# Reading a minibinder's interface with an archaeal Roadblock/LAMTOR2 protein

The surface this binder covers has two parts: a helical face bearing hydrophobic and charged side chains, and a neighbouring loop with a phenylalanine among polar residues. It belongs to a Roadblock/LAMTOR2 domain-containing protein from Archaea.

Target sequence: MRWYLFVSIPSYNKFINLAYISSMMANNSNYKEICNKILMLSPKIRYAGIINRFGKTIAGSMRSDVRPLFKPEEARDEFFLTAVKESMRERFYNSLGKCSFTLTVHEKVDLISFLHDKYIVYISVDKGLAYDDVGRIVKEANMLLASD

The starting design is a helical minibinder of 66 residues: EKKSEMSKLAIAKIARTLYDFLKEYGLENADEVVAEFKEEVKDYLEDDYGVDFDDFVEEVIEAVKQ

Co-folded model of the target and the binder:
Amino acid sequence: MRWYLFVSIPSYNKFINLAYISSMMANNSNYKEICNKILMLSPKIRYAGIINRFGKTIAGSMRSDVRPLFKPEEARDEFFLTAVKESMRERFYNSLGKCSFTLTVHEKVDLISFLHDKYIVYISVDKGLAYDDVGRIVKEANMLLASD
Amino acid sequence: EKKSEMSKLAIAKIARTLYDFLKEYGLENADEVVAEFKEEVKDYLEDDYGVDFDDFVEEVIEAVKQ
């Protein structure tokens, strides 16, 4: 029984309510179109994806000249870890406030991720993106998701 | 094939989430809870982790009954 708890599972789905389940499932947000618009925020953006709290890809768009960095299993594991990290941060919101975004700097690429509502936005970028542009990309991506 | 530790953790997180929903809403509402959960995770569990959704749900429901 306690092996399920070996991974800190931070929250119930606080938004599941039988009265709202139908309306949430009928939401017609065009996440693919949003991913396409996120790609247009900078020529440095390689991939823009929206993933759920389990790491499942809801939508994603890759720049046409980009080769995938990950095998499918590696991408799955990366998205799961990203989702877990975002959900675990809720424990620290009272101490630190909400997290605006995470920038992970690798030798080959930089990764930008942030929570928006119940989804995580995952953006990979070529090296050389100015750090001021990271903040702008996050702000503009949030505005695209808020306009639904 | 044997599942990786990462796969086991992902499956466990999904299982605990369904378990918590069933506890919160009660087994009398299980059909509706499972139907909505199915929309969220069935294809993901089956395609990415090789876990049969119906078997998975049966196991979690049995755990809730205990």
């Amino acid at each position: 029984m306690r092996w399920y708890l070996f991974v800190s599972i931070p929250s119930y789905n606080k938004f599941i309510n039988l009265a709202y389940i139908s309306s949430m499932m009928a939401n017609n947000s065009n996440y693919k179109e949003i991913c396409n618009k996120i790609l247009m925020l900078s020529p440095k953006i390689r991939y823009a994806g929206i993933i759920n709290r389990f790491g499942k890809t809801i939508a994603g768009s890759m720049r046409s000249d980009v080769r995938p960095l990950f095998k499918p299993e590696e991408a799955r594991d990366e998205f799961f870890l990203t989702a877990v990290k975002e959900s675990m941060r809720e424990r620290f919101y009272n101490s630190l406030g909400k997290c605006s975004f995470t920038l992970t700097v690798h030798e080959k690429v930089d990764l930008i991720s942030f929570l928006h509502d119940k989804y995580i936005v995952y953006i990979s970028v070529d090296k050389g993106l100015a750090y001021d542009d990271v903040g702008r990309i996050v702000k503009e991506a949030n505005m695209l998701l808020a306009s639904d | 094939e044997k599942k990786s530790e990462m796969s086991k953790l992902a499956i466990a997180k999904i299982a605990r989430t369904l378990y918590d929903f069933l506890k919160e809403y009660g087994l009398e509402n299980a059909d509706e809870v499972v139907a909505e959960f199915k929309e969220e995770v069935k294809d993901y569990l089956e395609d990415d982790y090789g876990v049969d959704f119906d078997d998975f749900v049966e196991e979690v429901i049995e755990a809730v009954k205990q």

The target's helical face includes R76, D77, F80, L81 and V84, and its loop runs from N52 to K56. Every structure and binding effect here comes from computation, not experiment. Each step makes a mutation in the reference, the best binder so far.

## 1. A10K

What happens to affinity for the target when A10K is introduced into the binder?

Prediction: Affinity falls.

A10, in the binder's first helix, rests against target F80. With lysine there, the model finds no reliable pose. A long, charged side chain probably suits this close hydrophobic contact poorly, and alanine stays.

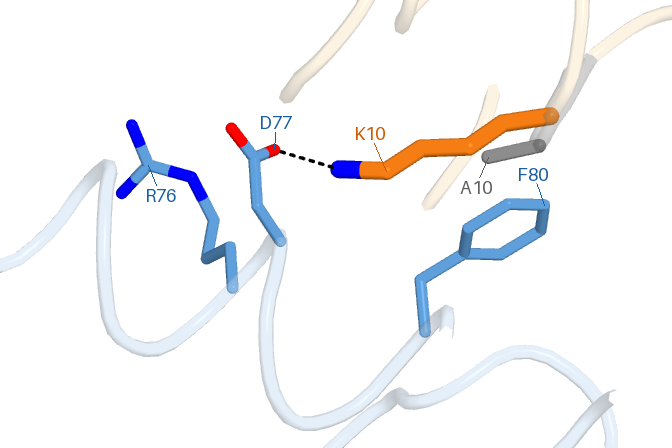
A10K near target R76, D77 and F80, with the old side chain gray, the new one orange and target residues blue. In every panel, a dashed line is a polar contact in that particular model; some don't hold up in repeat predictions, and the text doesn't count them.

## 2. E32G

Following E32G, how does the binder compare with the reference?

Prediction: It binds comparably.

E32, in the second helix, only grazes target L18, and glycine only grazes target F15. Binder E39 also loses contact with target M25. These contacts seem to matter little, and the reference is unchanged.

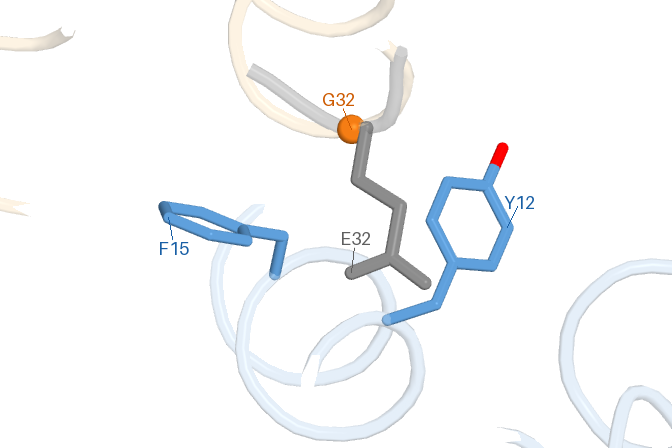
E32G near target Y12 and F15, with the old binder overlaid on the new pose.

## 3. F21E

Does the F21E variant retain less affinity than the reference?

Prediction: No, it holds far more.

F21, in the first helix, lies against target I16 and R53. Glutamate instead forms a salt bridge with R53. The pose shifts, and binder K8, A12 and K13 lose their contacts with target W3, Y4 and F54, respectively. Pairing the arginine with an opposite charge appears to outweigh that lost packing. F21E enters the reference.

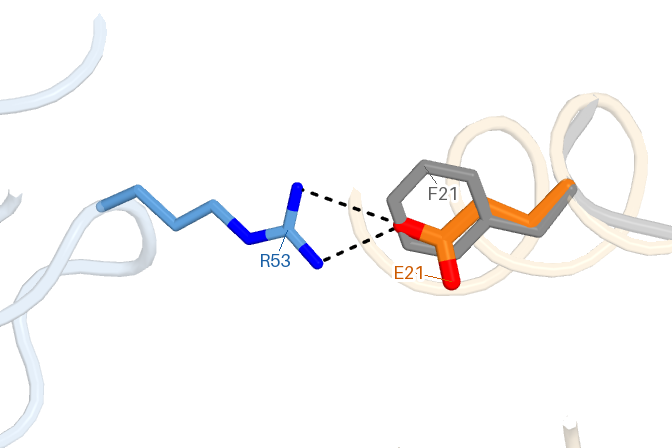
F21E and target R53, with the old binder overlaid on the new pose.

## 4. A63K

Could A63K give the target a stronger partner than the reference?

Prediction: Yes, a stronger partner.

Position 63 lies in the third helix, where neither alanine nor lysine touches the target consistently. The pose shifts, but the contacts do not explain the gain. A63K is carried forward alongside F21E.

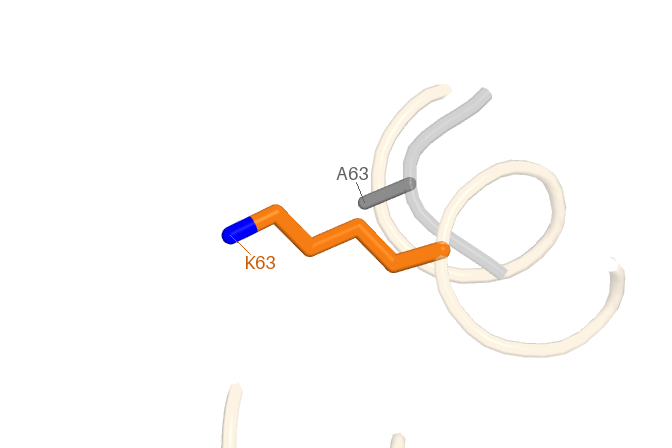
A63K, with no target residue close enough to be drawn.

## 5. A10F

What does A10F do to affinity?

Prediction: Affinity falls sharply.

Phenylalanine still meets target F80, as alanine does, but the binder moves. Its S7 loses a hydrogen bond to target R76, and its Y44 loses both packing and a hydrogen bond with target F54. New hydrogen bonds from binder Y44 to target G55 and binder E40 to target N52 do not compensate. The ring is probably too bulky here, so alanine remains.

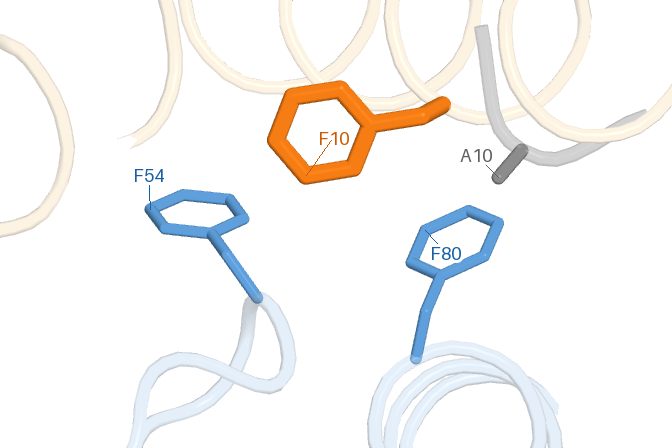
A10F beside target F54 and F80.

## 6. A10V

With A10V, how does binding compare with the reference?

Prediction: It binds comparably.

Valine keeps alanine's contact with target F80 in a shifted pose. Binder S7 loses its bond to target R76 and binder L9 leaves F80. In exchange, binder K13, E40 and Y49 gain contacts with target F54, N52 and R76, respectively. Together with the lysine and phenylalanine results, this suggests room for only a small nonpolar residue. The reference keeps alanine.

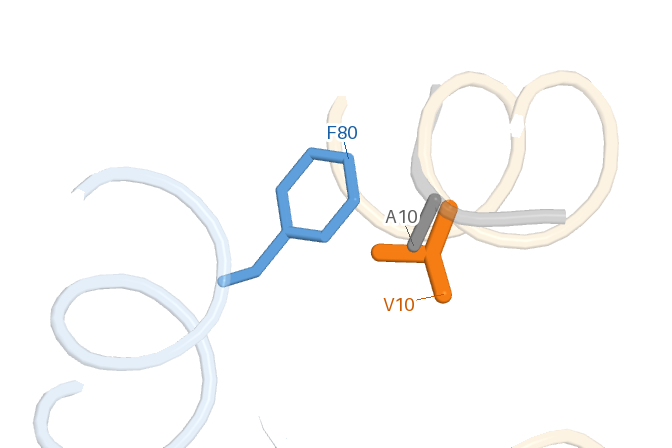
A10V beside target F80.

## 7. E36M

Does the E36M variant retain less affinity than the reference?

Prediction: No, it retains about the same.

E36, in the second helix, touches target I21 in the starting design but has no lasting contact in the current reference. Methionine finds none either, which may be why the swap matters so little. It is not adopted.

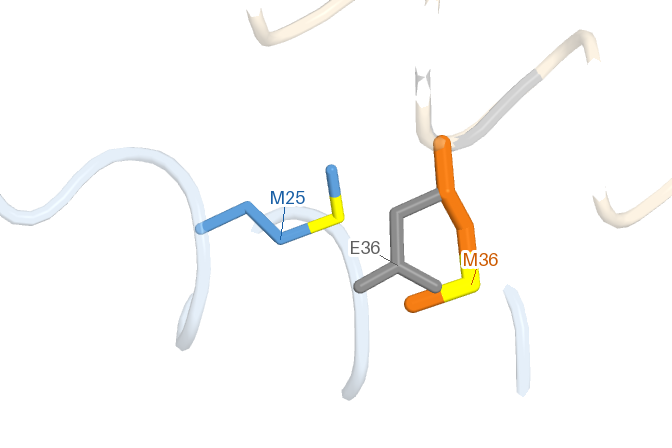
E36M near target M25, with the old binder overlaid on the new pose.

## 8. I14L

Would I14L make the binder a stronger partner?

Prediction: No, a weaker one.

I14, in the first helix, sits against target F54, and so does leucine. The contacts alone do not account for the loss. The two side chains are equal in size but branch differently, so isoleucine may fit the ring better. It stays.

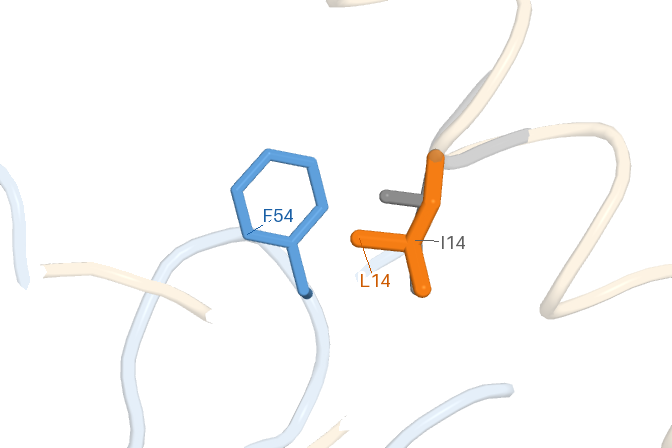
I14L and target F54, with the old binder overlaid on the new pose.

## 9. Y44D

What happens to affinity when Y44D is introduced?

Prediction: Affinity falls.

Y44, in the second helix, lies along target F54, G55 and K56 and hydrogen-bonds to the F54 backbone. Aspartate reaches only K56. Binder E39 and E40 gain backbone hydrogen bonds with the loop, while binder S7 and L9 let go of target R76 and F80. A short, charged side chain seems unable to replace the ring's broad coverage, and tyrosine is retained.

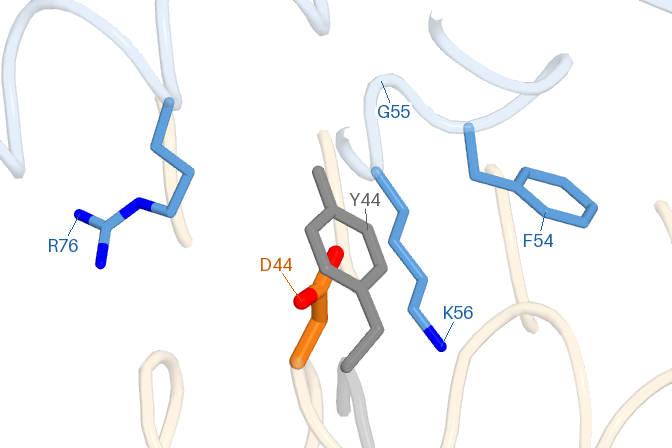
Y44D with target F54, G55, K56 and R76.

## 10. E40I

Following E40I, how does the binder compare with the reference?

Prediction: It binds far worse.

E40, in the second helix, forms a salt bridge with target R53 and leans against F54. Isoleucine cannot pair with the arginine, and no dependable pose emerges. The missing charge is a likely cause, and the mutation is dropped.

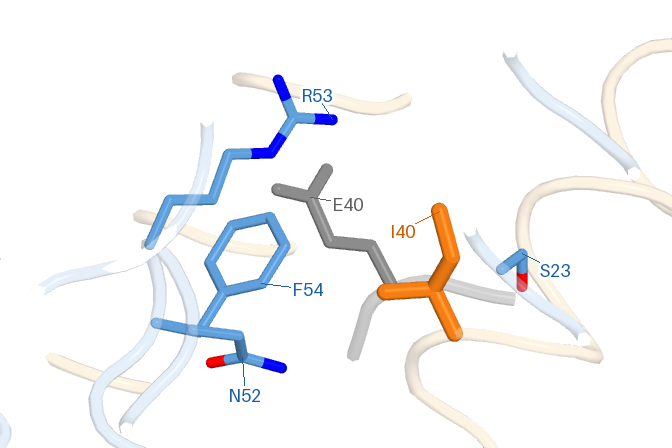
E40I among target S23, N52, R53 and F54.

## 11. V41W

Does the V41W variant retain less affinity than the reference?

Prediction: Yes, it retains far less.

V41, in the second helix, is another side chain nestled against target F54. With tryptophan, the binder cannot be placed with confidence. The large indole probably crowds the space that the target's ring occupies. Valine stays.

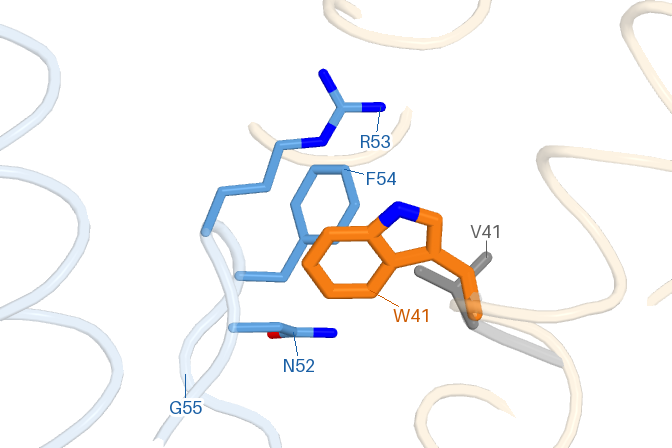
V41W near target N52, R53, F54 and G55, with the variant overlaid on the earlier design's pose.

## 12. Y44F

Could Y44F give the target a stronger partner?

Prediction: No, an equivalent one.

Phenylalanine lacks tyrosine's hydroxyl and loses the hydrogen bond to the backbone of target F54. Although the pose shifts, it still covers F54, G55 and K56. Set beside Y44D, this suggests that the ring matters more than the bond. The reference keeps tyrosine.

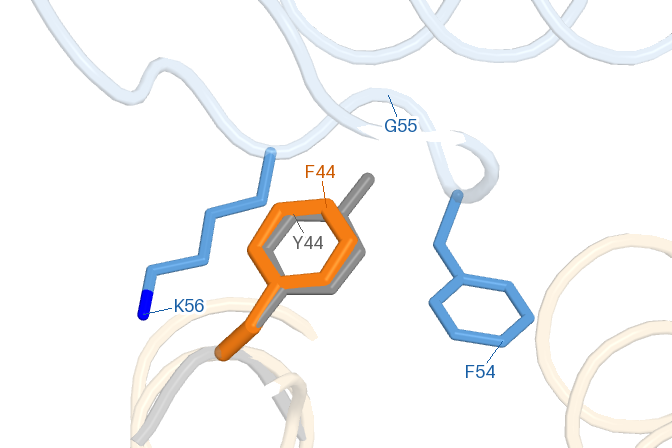
Y44F with target F54, G55 and K56, the old binder overlaid on the new pose.

## 13. E40M

How does affinity respond to E40M?

Prediction: Affinity falls sharply.

The salt bridge to target R53 and the contact with F54 both disappear. In a shifted pose, methionine makes only a backbone hydrogen bond with target K56. A long, flexible side chain is apparently no substitute for the charge, so glutamate remains.

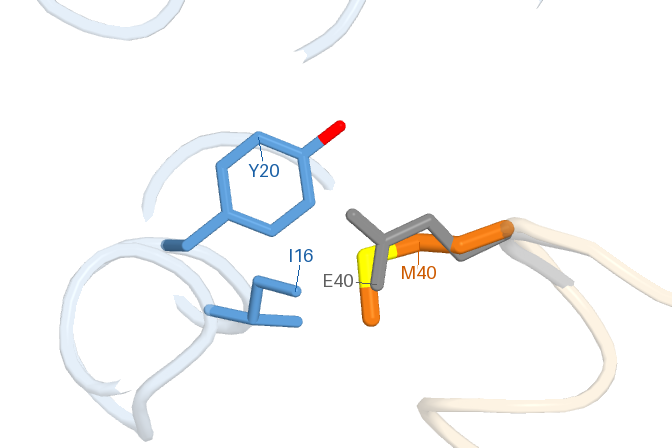
E40M near target I16 and Y20, with the old binder overlaid on the new pose.

## 14. E40L

With E40L, how does the binder fare against the reference?

Prediction: It binds far worse.

The pose shifts, and leucine merely brushes target N52 and K56, keeping neither of glutamate's partners, R53 and F54. Isoleucine, methionine and leucine differ in shape but all lack a carboxylate, which points to the salt bridge as the important feature. E40 stays.

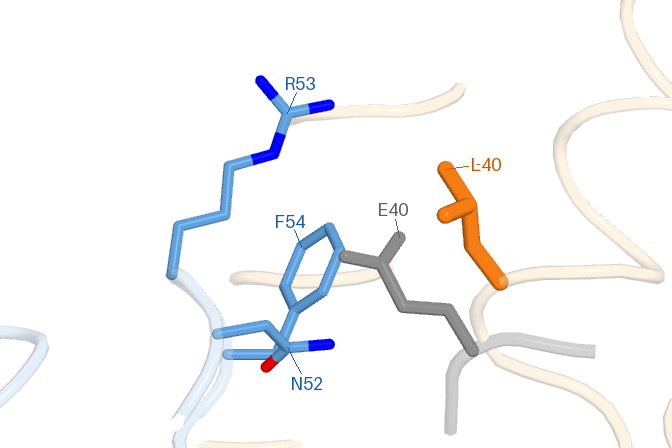
E40L beside target N52, R53 and F54.

## 15. N29Y

Does the N29Y variant retain less affinity than the reference?

Prediction: No, it retains about the same.

N29 sits in the loop between the binder's first two helices. Neither it nor tyrosine engages the target steadily, so the added ring seems to have nothing to grip. The mutation is left out.

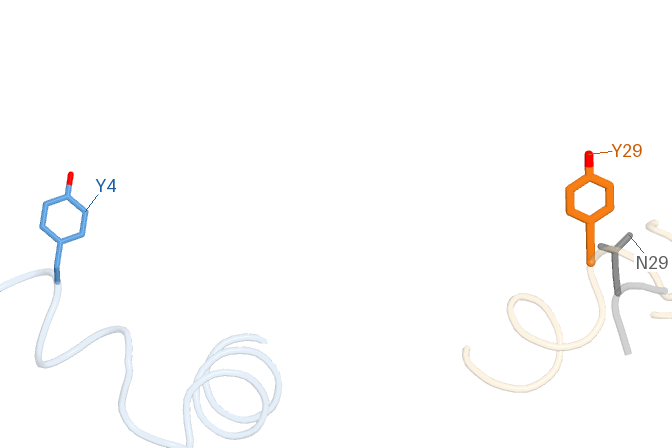
N29Y near target Y4.

## 16. K13Y

Would K13Y give the target a stronger partner than the reference?

Prediction: Yes, a stronger partner.

In the reference, K13 on the first helix touches only target F80. Tyrosine keeps that contact and adds F54 and V84, while the pose shifts and binder M6 leaves F80. The ring plausibly helps by bridging the hydrophobic parts of the target's loop and helix. K13Y is kept.

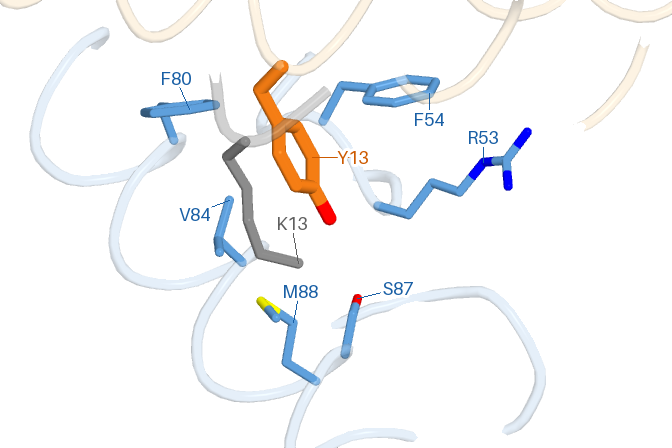
K13Y among target R53, F54, F80, V84, S87 and M88.

## What this target wants from a binder

The best design carries K13Y/F21E/A63K. It is predicted to bind far better than the start, with a confidently modelled interface.

Final sequence: EKKSEMSKLAIAYIARTLYDELKEYGLENADEVVAEFKEEVKDYLEDDYGVDFDDFVEEVIEKVKQ

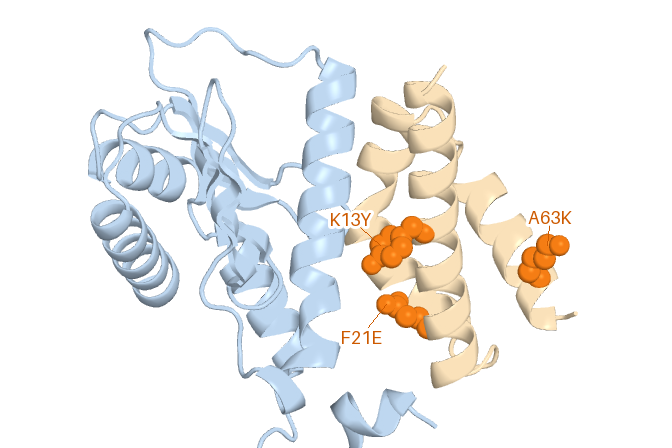
The final complex, with the target pale blue, the binder pale orange and side chains that differ from the start as orange spheres.

The predictions favor a close hydrophobic fit around target F54, supplied by binder Y13, I14, T17, F37, V41 and Y44. Aromatic rings suit positions 13 and 44, while isoleucine is preferred to leucine at 14. They also favor glutamates at binder positions 21 and 40, both paired with target R53.

On the target's helix, F80 suits a small nonpolar residue at binder position 10. Binder M6 meets target D77 and L81, and binder S7, D48 and Y49 engage target R76, though these positions remain untested. Lysine at 63 is favored for reasons the contacts leave open, and the swaps at 29, 32 and 36 make little difference.

The changes to avoid, by these predictions, are lysine or phenylalanine at 10, tryptophan at 41, aspartate at 44 and hydrophobic replacements for E40.